# Substitutions in a minibinder designed against Clitocypin-2

The target is Clitocypin-2 from *Clitocybe nebularis*.

Target sequence: MASLEDGIYRLRAVTTHNPDPGVGGEYATVEGARRPVKAEPNTPPFFEQQIWQVTRNADGQYTIKYQGLNTPFEYGFSYDELEPNAPVIAGDPKEYILQLVPSTADVYIIRAPIQRIGVDVEVGVQGNTLVYKFFPVDGSGGDRPAWRFTRE

Starting binder sequence: SVSLREVIRILREAAKRAKGGERRNIEWAIDVMEKKGPSDRVAEEFLRLFELDLRALAALQSSPSEETFLAYVEAKGELYGFATERIVNN

A model of the two together, with the target as the first chain:
């Protein structure tokens, strides 16, 4: 299985059934420490707020850490509790599973490691905020939130 | 008073010194100003906000903290919110 190379990426919100929606779109955007990560257009002022270091750990899971402005603090995709529609927080980085969407080169489902029996917990968007979405693991072929990882 | 042409020149010099997303922000502003041709007064107000944004960035770089990061985000939001309302949407 091909894995995503470590690097600096911008993450565009898409879905598994529409992984290439064309121009525009909304990108994972940091607004501050311990604040929800937002979905904002790739326009000013957001360019410096949409740059993420994606790193694969020894266990094959990934951290997604803000990497703009070469600052000494580390904020990454995180959470306090994994509940339906809880926000993705810019906090102490957590690890995620990146699952490549078939027939794409650069679109991944971002899944929190299984902590609950019978559900997948995936990063999606509600309004303009990144949130955790819960889906049954029964293998339904429904549309899922996904992210295009574009190297900076 | 400062003219639109002089503001664009100042922004071009700033873009040469900027990197990454900061440069992209400035280049976007230059392009918008060249295409839309705002008044000297509007361009001068943009420049004032731009200088405040540069100060916020310098503060963040010299004293990194949650407070200086938020101040930088807010200064940049005000600057480019102004540009959207008074230059792009005008």
């Amino acid at each position: 299985m091909a894995s995503l190379e470590d690097g600096i990426y911008r993450l565009r919100a898409v879905t598994t059934h529409n992984p290439d929606p064309g121009v525009g779109g909304e990108y994972a955007t940091v607004e501050g420490a311990r604040r929800p990560v937002k979905a904002e257009p790739n326009t000013p002022p957001f360019f410096e707020q949409q740059i993420w270091q994606v790193t694969r750990n020894a266990d094959g899971q990934y951290t997604i850490k803000y990497q703009g402005l070469n600052t000494p603090f580390e904020y990454g995709f995180s959470y306090d509790e994994l509940e339906p529609n809880a926000p993705v927080i810019a906090g102490d980085p957590k690890e995620y599973i990146l699952q490549l969407v078939p027939s794409t080169a650069d679109v991944y489902i971002i899944r929190a490691p299984i902590q609950r029996i019978g559900v997948d917990v995936e990063v999606g968007v509600q309004g303009n905020t990144l949130v955790y979405k819960f889906f049954p693991v029964d293998g339904s072929g429904g549309d899922r939130p996904a992210w295009r990882f574009t190297r900076e | 008073s400062v003219s639109l042409r002089e503001v664009i020149r100042i922004l071009r010099e700033a873009a040469k010194r900027a990197k990454g997303g900061e440069r992209r922000n400035i280049e976007w502003a230059i392009d918008v100003m060249e295409k839309k041709g705002p008044s000297d007064r509007v361009a001068e107000e943009f420049l004032r906000l731009f200088e405040l944004d540069l100060r916020a960035l310098a503060a963040l770089q010299s004293s990194p903290s949650e407070e200086t990061f938020l101040a930088y985000v807010e200064a940049k939001g005000e600057l480019y919110g102004f540009a959207t309302e008074r230059i792009v949407n005008n």

All structures and changes in binding described here are computational predictions, not laboratory measurements.

## Step 1: E66Y

With E66Y, in binder helix 4, predicted affinity falls. Glu66 lies against target Ala33 and Tyr75, hydrogen-bonds to Tyr75 and forms a salt bridge with target Arg34. The tyrosine variant cannot be placed reliably, but a bulky, neutral ring is plausibly a poor stand-in for that carboxylate. The starting design remains the running best.

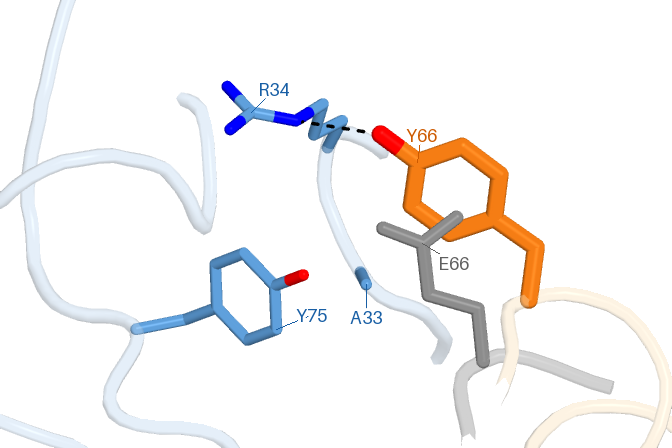
E66Y beside target Ala33, Arg34 and Tyr75, with the old side chain in gray, the new one in orange and target residues in blue. Dashes in these pictures mark polar contacts in a single prediction; only those that persist from model to model count as bonds in the text.

## Step 2: Y80V

The modelled interface deteriorates sharply with Y80V, which is discarded. Tyr80, on binder helix 4, rests on target Pro44 and Pro45. Proline rings pair well with aromatic faces, and valine is probably too short to cover them, although the variant yields no dependable binding geometry.

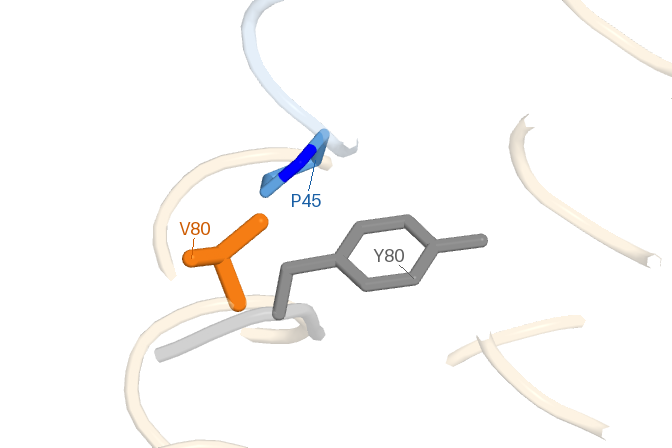
Y80V near target Pro45, with the previous binder superposed on the new pose.

## Step 3: R41E+Y72K

R41E+Y72K brings a large fall in predicted affinity and is dropped. Binder Arg41, in helix 3, has no lasting target contact, whereas Tyr72, in helix 4, leans on target Leu69. Putting a charge beside that leucine may be the cost, but the variant's placement is uncertain and neither substitution is tested alone.

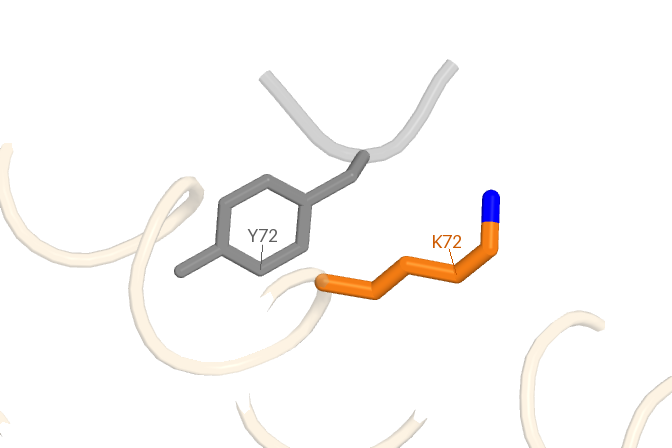
Y72K, with the previous binder superposed on the new pose and no target residue close enough to draw.

## Step 4: G20K+V73L

Predicted affinity rises greatly with G20K+V73L, which becomes the running best. In binder helix 4, Val73 touches target Gln49, while the longer Leu73 also reaches Glu31. Lys20, in binder helix 2, finds no steady partner, and its neighbors Gly21 and Glu22 lose backbone hydrogen bonds to target Glu48. Leucine's reach and helical preference offer a likely explanation, though the credit belongs to the pair.

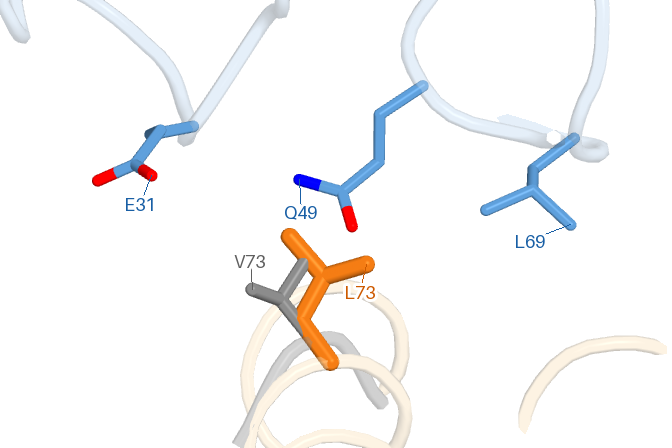
V73L with target Glu31, Gln49 and Leu69.

## Step 5: V32I

V32I leaves predicted affinity essentially unchanged and is not retained. Neither valine nor isoleucine at this position in binder helix 2 engages the target consistently, so the extra carbon appears to matter little.

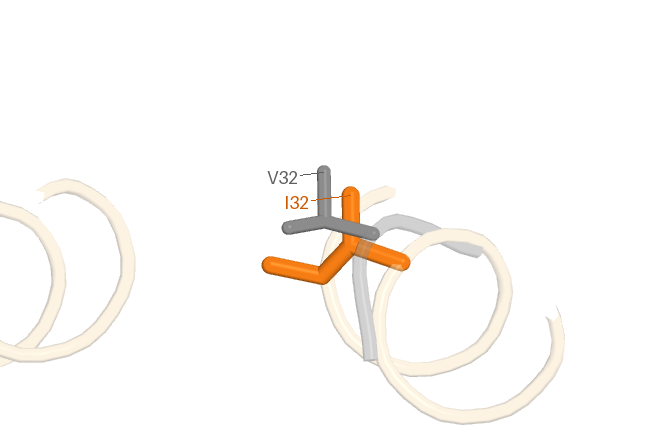
V32I, with no target residue near enough to be shown.

## Step 6: E66I+L73I

With E66I+L73I, both in binder helix 4, the modelled interface deteriorates severely, and the running best stands. Glu66 now hydrogen-bonds to target Tyr75 and the Ala33 backbone, which an isoleucine side chain cannot do. Branching close to the backbone at binder position 73 might also spoil the fit against target Glu31 and Gln49. No reliable complex emerges to test either idea.

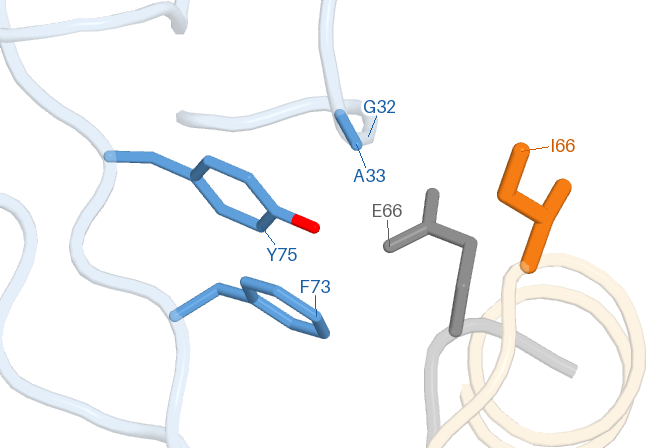
E66I with target Gly32, Ala33, Phe73 and Tyr75.

## Step 7: Y72N+L73S

Predicted affinity falls steeply with Y72N+L73S, and the pair is set aside. In the running best, Tyr72 hydrogen-bonds to target Glu48 and lies against Glu48 and Leu69; Asn72 keeps none of this. Binder Ser73 only grazes target Glu31 and Gln49. Small polar side chains probably leave this stretch of helix 4 underpacked, and a new salt bridge from binder Arg24 to target Glu152 does not compensate.

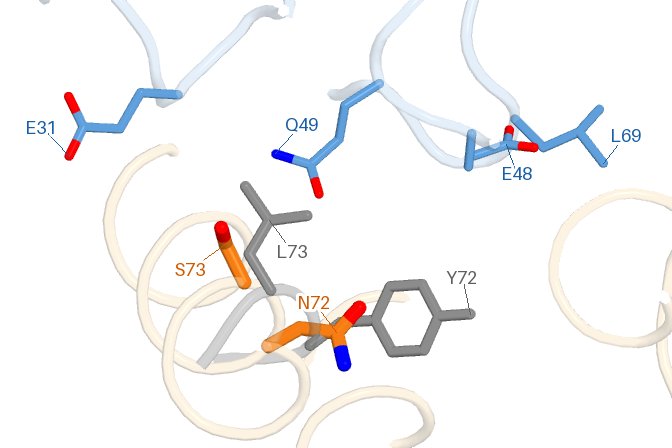
Y72N+L73S with target Glu31, Glu48, Gln49 and Leu69.

## Step 8: K76M+G77Y

The modelled interface deteriorates with K76M+G77Y, in binder helix 4, so neither is kept. Tyr77 adds packing against target Pro45 and Phe46 and a hydrogen bond to Gln49. Binder Met76 still meets Pro45 but lacks the lysine's salt bridge to target Glu48. Either that loss or the cost of accommodating a large ring could outweigh the added contacts.

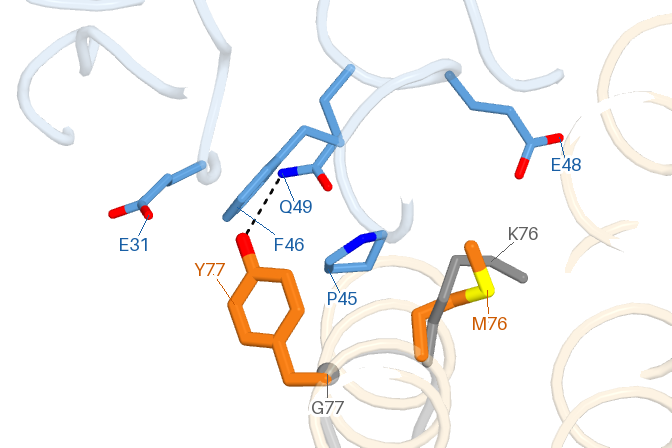
K76M+G77Y with target Glu31, Pro45, Phe46, Glu48 and Gln49.

## Step 9: E66I+Y80F

E66I+Y80F makes predicted affinity fall sharply and is rejected. The variant has no trustworthy bound arrangement. Binder Phe80 could in principle still cover target Pro44 and Pro45, whereas Ile66 cannot reproduce the hydrogen bonds to target Ala33 and Tyr75. Position 66 is the likelier cause, but a role for the Tyr80 hydroxyl is not excluded.

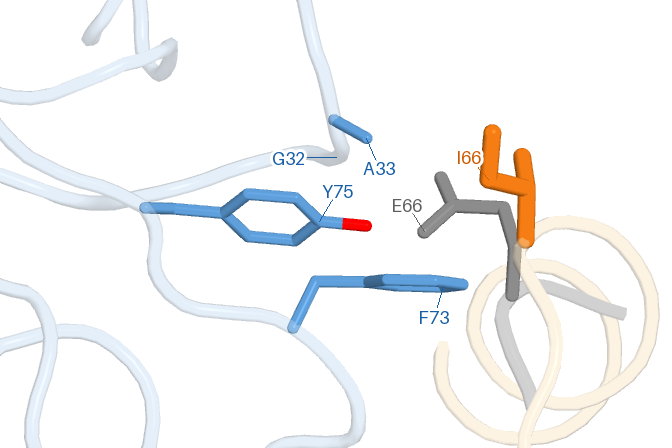
E66I beside target Gly32, Ala33, Phe73 and Tyr75.

## Step 10: E22Q

The modelled interface improves with E22Q, which joins the running best. Glu22, in binder helix 2, holds a negative charge close to target Glu48. The similarly sized, neutral Gln22 only brushes that residue, so the gain probably reflects relief of repulsion. Binder Lys76 also acquires a hydrogen bond to the backbone of target Pro45.

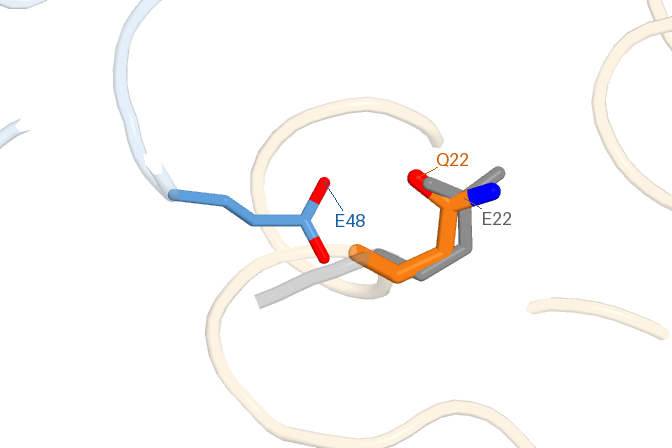
E22Q with target Glu48.

## Step 11: N25Y+E66M

A large fall in predicted affinity follows N25Y+E66M, and the running best is unchanged. Asn25, in binder helix 2, touches target Pro44 and hydrogen-bonds to Glu48. The pair enlarges this residue while removing the binder carboxylate that bonds to target Ala33 and Tyr75. The resulting complex is too uncertain to read, and either substitution could be responsible.

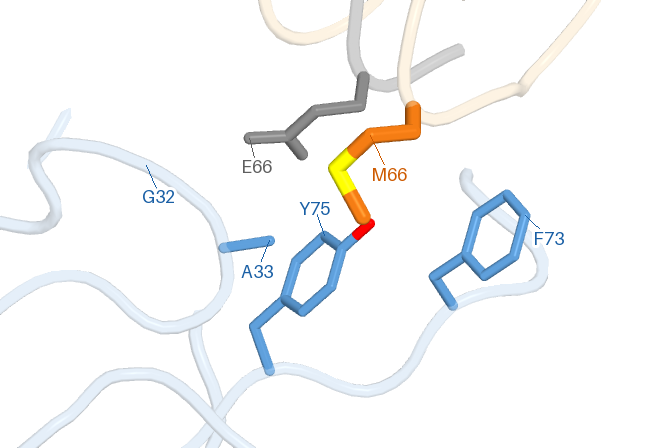
E66M with target Gly32, Ala33, Phe73 and Tyr75.

## Step 12: G21D+K76A

Predicted affinity holds about level with G21D+K76A, which is not carried forward. Asp21, in binder helix 2, forms a salt bridge with target Arg10 and settles against Phe47 and Glu48, but sits near the negative Glu152. Binder Ala76 gives up the lysine's salt bridge to target Glu48 and its hydrogen bond to Pro45. Gains and losses may cancel.

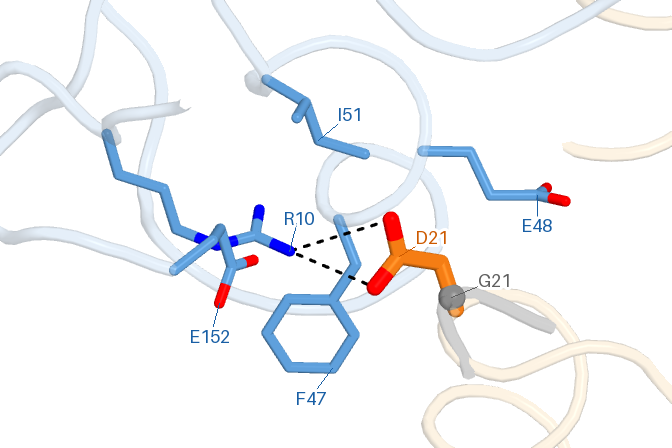
G21D with target Arg10, Phe47, Glu48, Ile51 and Glu152.

## Step 13: N25F+Y80L

With N25F+Y80L the modelled interface deteriorates greatly, and the pair is discarded. The side chain of binder Phe25 cannot hydrogen-bond to target Glu48, and binder Leu80 offers no aromatic face to target Pro44 and Pro45. The new contacts cannot be assigned with confidence, but the result resembles Y80V and fits a preference for a ring at position 80.

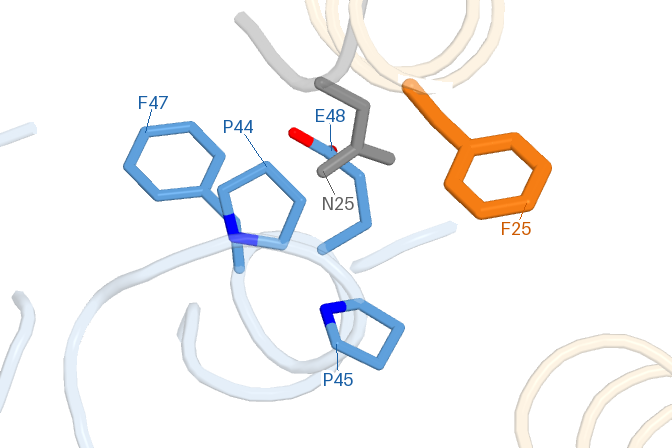
N25F with target Pro44, Pro45, Phe47 and Glu48.

## Step 14: V2P+G21N

Predicted affinity rises with V2P+G21N, and both enter the running best. Where binder Gly21 scarcely reaches target Phe47 and Glu48, Asn21 rests against both and hydrogen-bonds to target Arg10 and Glu152. An amide both accepts and donates hydrogen bonds, which suits these oppositely charged partners. Binder position 2 lies in a loop without steady target contact, making Asn21 the more probable contributor.

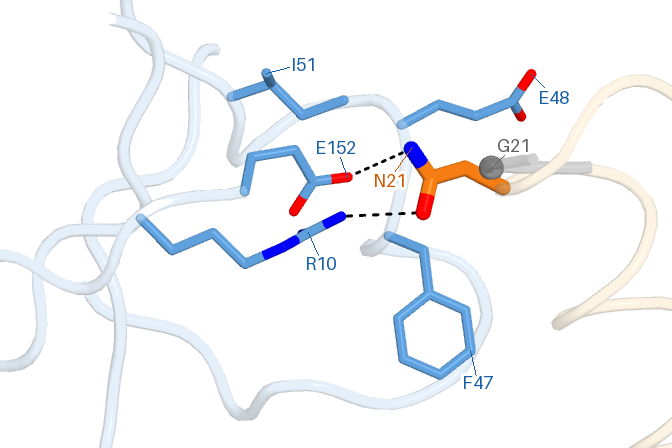
G21N with target Arg10, Phe47, Glu48, Ile51 and Glu152.

## Step 15: Q61K+T68S

Q61K+T68S produces a slight fall in predicted affinity and is not kept. Position 61, in binder helix 3, only skims target Asn70 with either side chain, and position 68, in helix 4, has no persistent partner. The contacts do not explain the small decline.

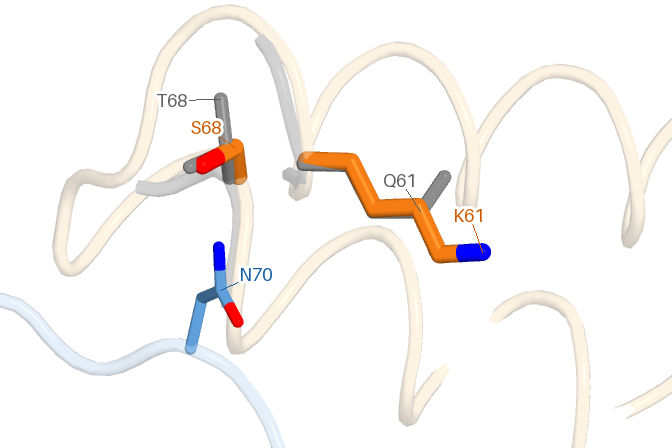
Q61K+T68S with target Asn70.

## Step 16: N21F

The modelled interface deteriorates with N21F, so the binder keeps Asn21. Phenylalanine lies against target Glu48, Ile51 and Glu152 but forfeits the hydrogen bonds to Arg10 and Glu152. Binder Arg24 also loses its bond to target Asn42. This charged patch seems to reward polar bonding over nonpolar bulk.

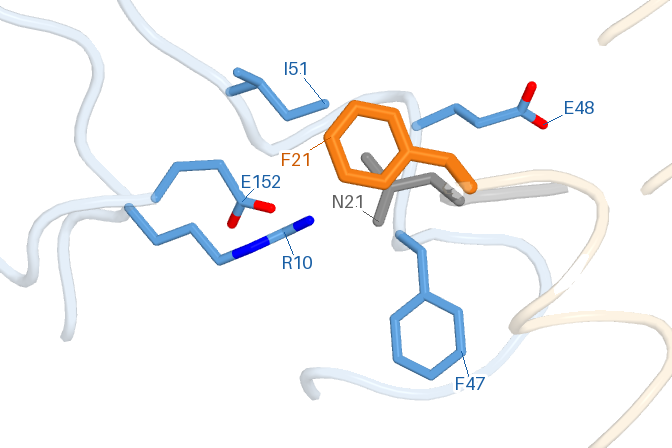
N21F with target Arg10, Phe47, Glu48, Ile51 and Glu152.

## Step 17: R9A+N21D

With R9A+N21D, predicted affinity barely moves, and the running best stays. Position 9, in binder helix 1, has no regular target contact before or after. Binder Asp21 exchanges the amide's hydrogen bonds for a salt bridge to target Arg10 and a like charge near Glu152, apparently an even trade.

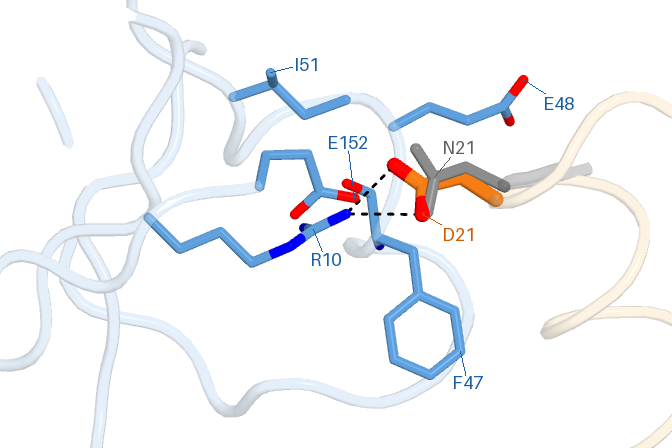
N21D with target Arg10, Phe47, Glu48, Ile51 and Glu152.

## Step 18: V42I+T84Y

The modelled interface improves with V42I+T84Y, giving a new running best. Thr84, in binder helix 4, makes no steady contact, but Tyr84 lies on target Pro44 and hydrogen-bonds to its backbone and to Thr43. Position 42, in binder helix 3, stays unengaged. The tyrosine's longer reach is the likely source of the gain, although it is not tested separately.

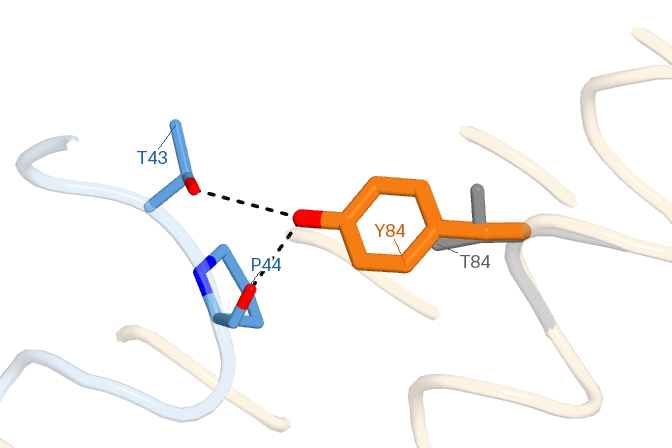
T84Y with target Thr43 and Pro44.

## Step 19: N25Y

N25Y leaves predicted affinity about the same and is not adopted. Binder Asn25 now only grazes target Pro44, Pro45, Phe47 and Glu48, whereas Tyr25 presses against them and hydrogen-bonds to Pro45, Phe47 and Glu48. However, binder Asn21 loses its packing against Phe47 and Glu48 and its bond to target Glu152, perhaps offsetting the gain. This tolerance points toward E66M as the liability in step 11, though the backgrounds differ.

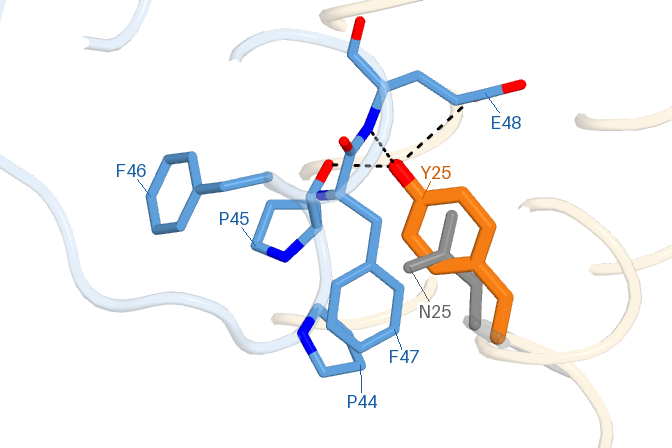
N25Y with target Pro44, Pro45, Phe46, Phe47 and Glu48.

## Final design: V2P+G20K+G21N+E22Q+V42I+V73L+T84Y

The best design overall comes from step 18, with predicted affinity far above that of the start. Its interface is modelled with confidence and includes a salt bridge from binder Lys20 to target Glu152 that is not evident when the lysine first appears.

Final binder sequence: SPSLREVIRILREAAKRAKKNQRRNIEWAIDVMEKKGPSDRIAEEFLRLFELDLRALAALQSSPSEETFLAYLEAKGELYGFAYERIVNN

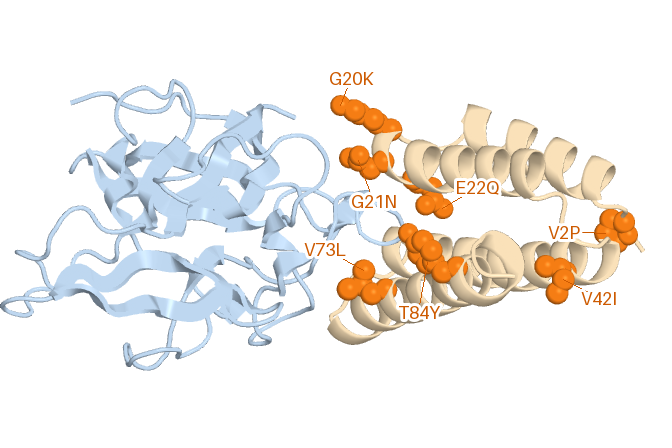
The final complex, with the target in pale blue, the binder in pale orange and side chains that differ from the start as orange spheres.

## What the target favors in a binder

The predictions favor an interface carried largely by binder helix 4. Glutamate is preferred at position 66, where it bonds to target Ala33 and Tyr75; every variant replacing it fares worse. Binder Phe69, Tyr72 and Leu73 supply sizable side chains across target Leu69, Glu48, Gln49 and Glu31, although Phe69 is never varied. Binder Lys76 complements target Glu48, and tyrosines at 80 and 84 cover target Pro44 and Pro45.

On binder helix 2, the predictions favor a small polar residue at position 21, asparagine or comparably aspartate, facing target Arg10, and neutral glutamine at 22. They argue against an acid at 22 beside target Glu48, a nonpolar ring at 21, shrinking 72 and 73 together, and aliphatic replacements for Tyr80. Added contacts alone do not ensure higher predicted affinity, particularly when an existing hydrogen bond or salt bridge is lost in exchange.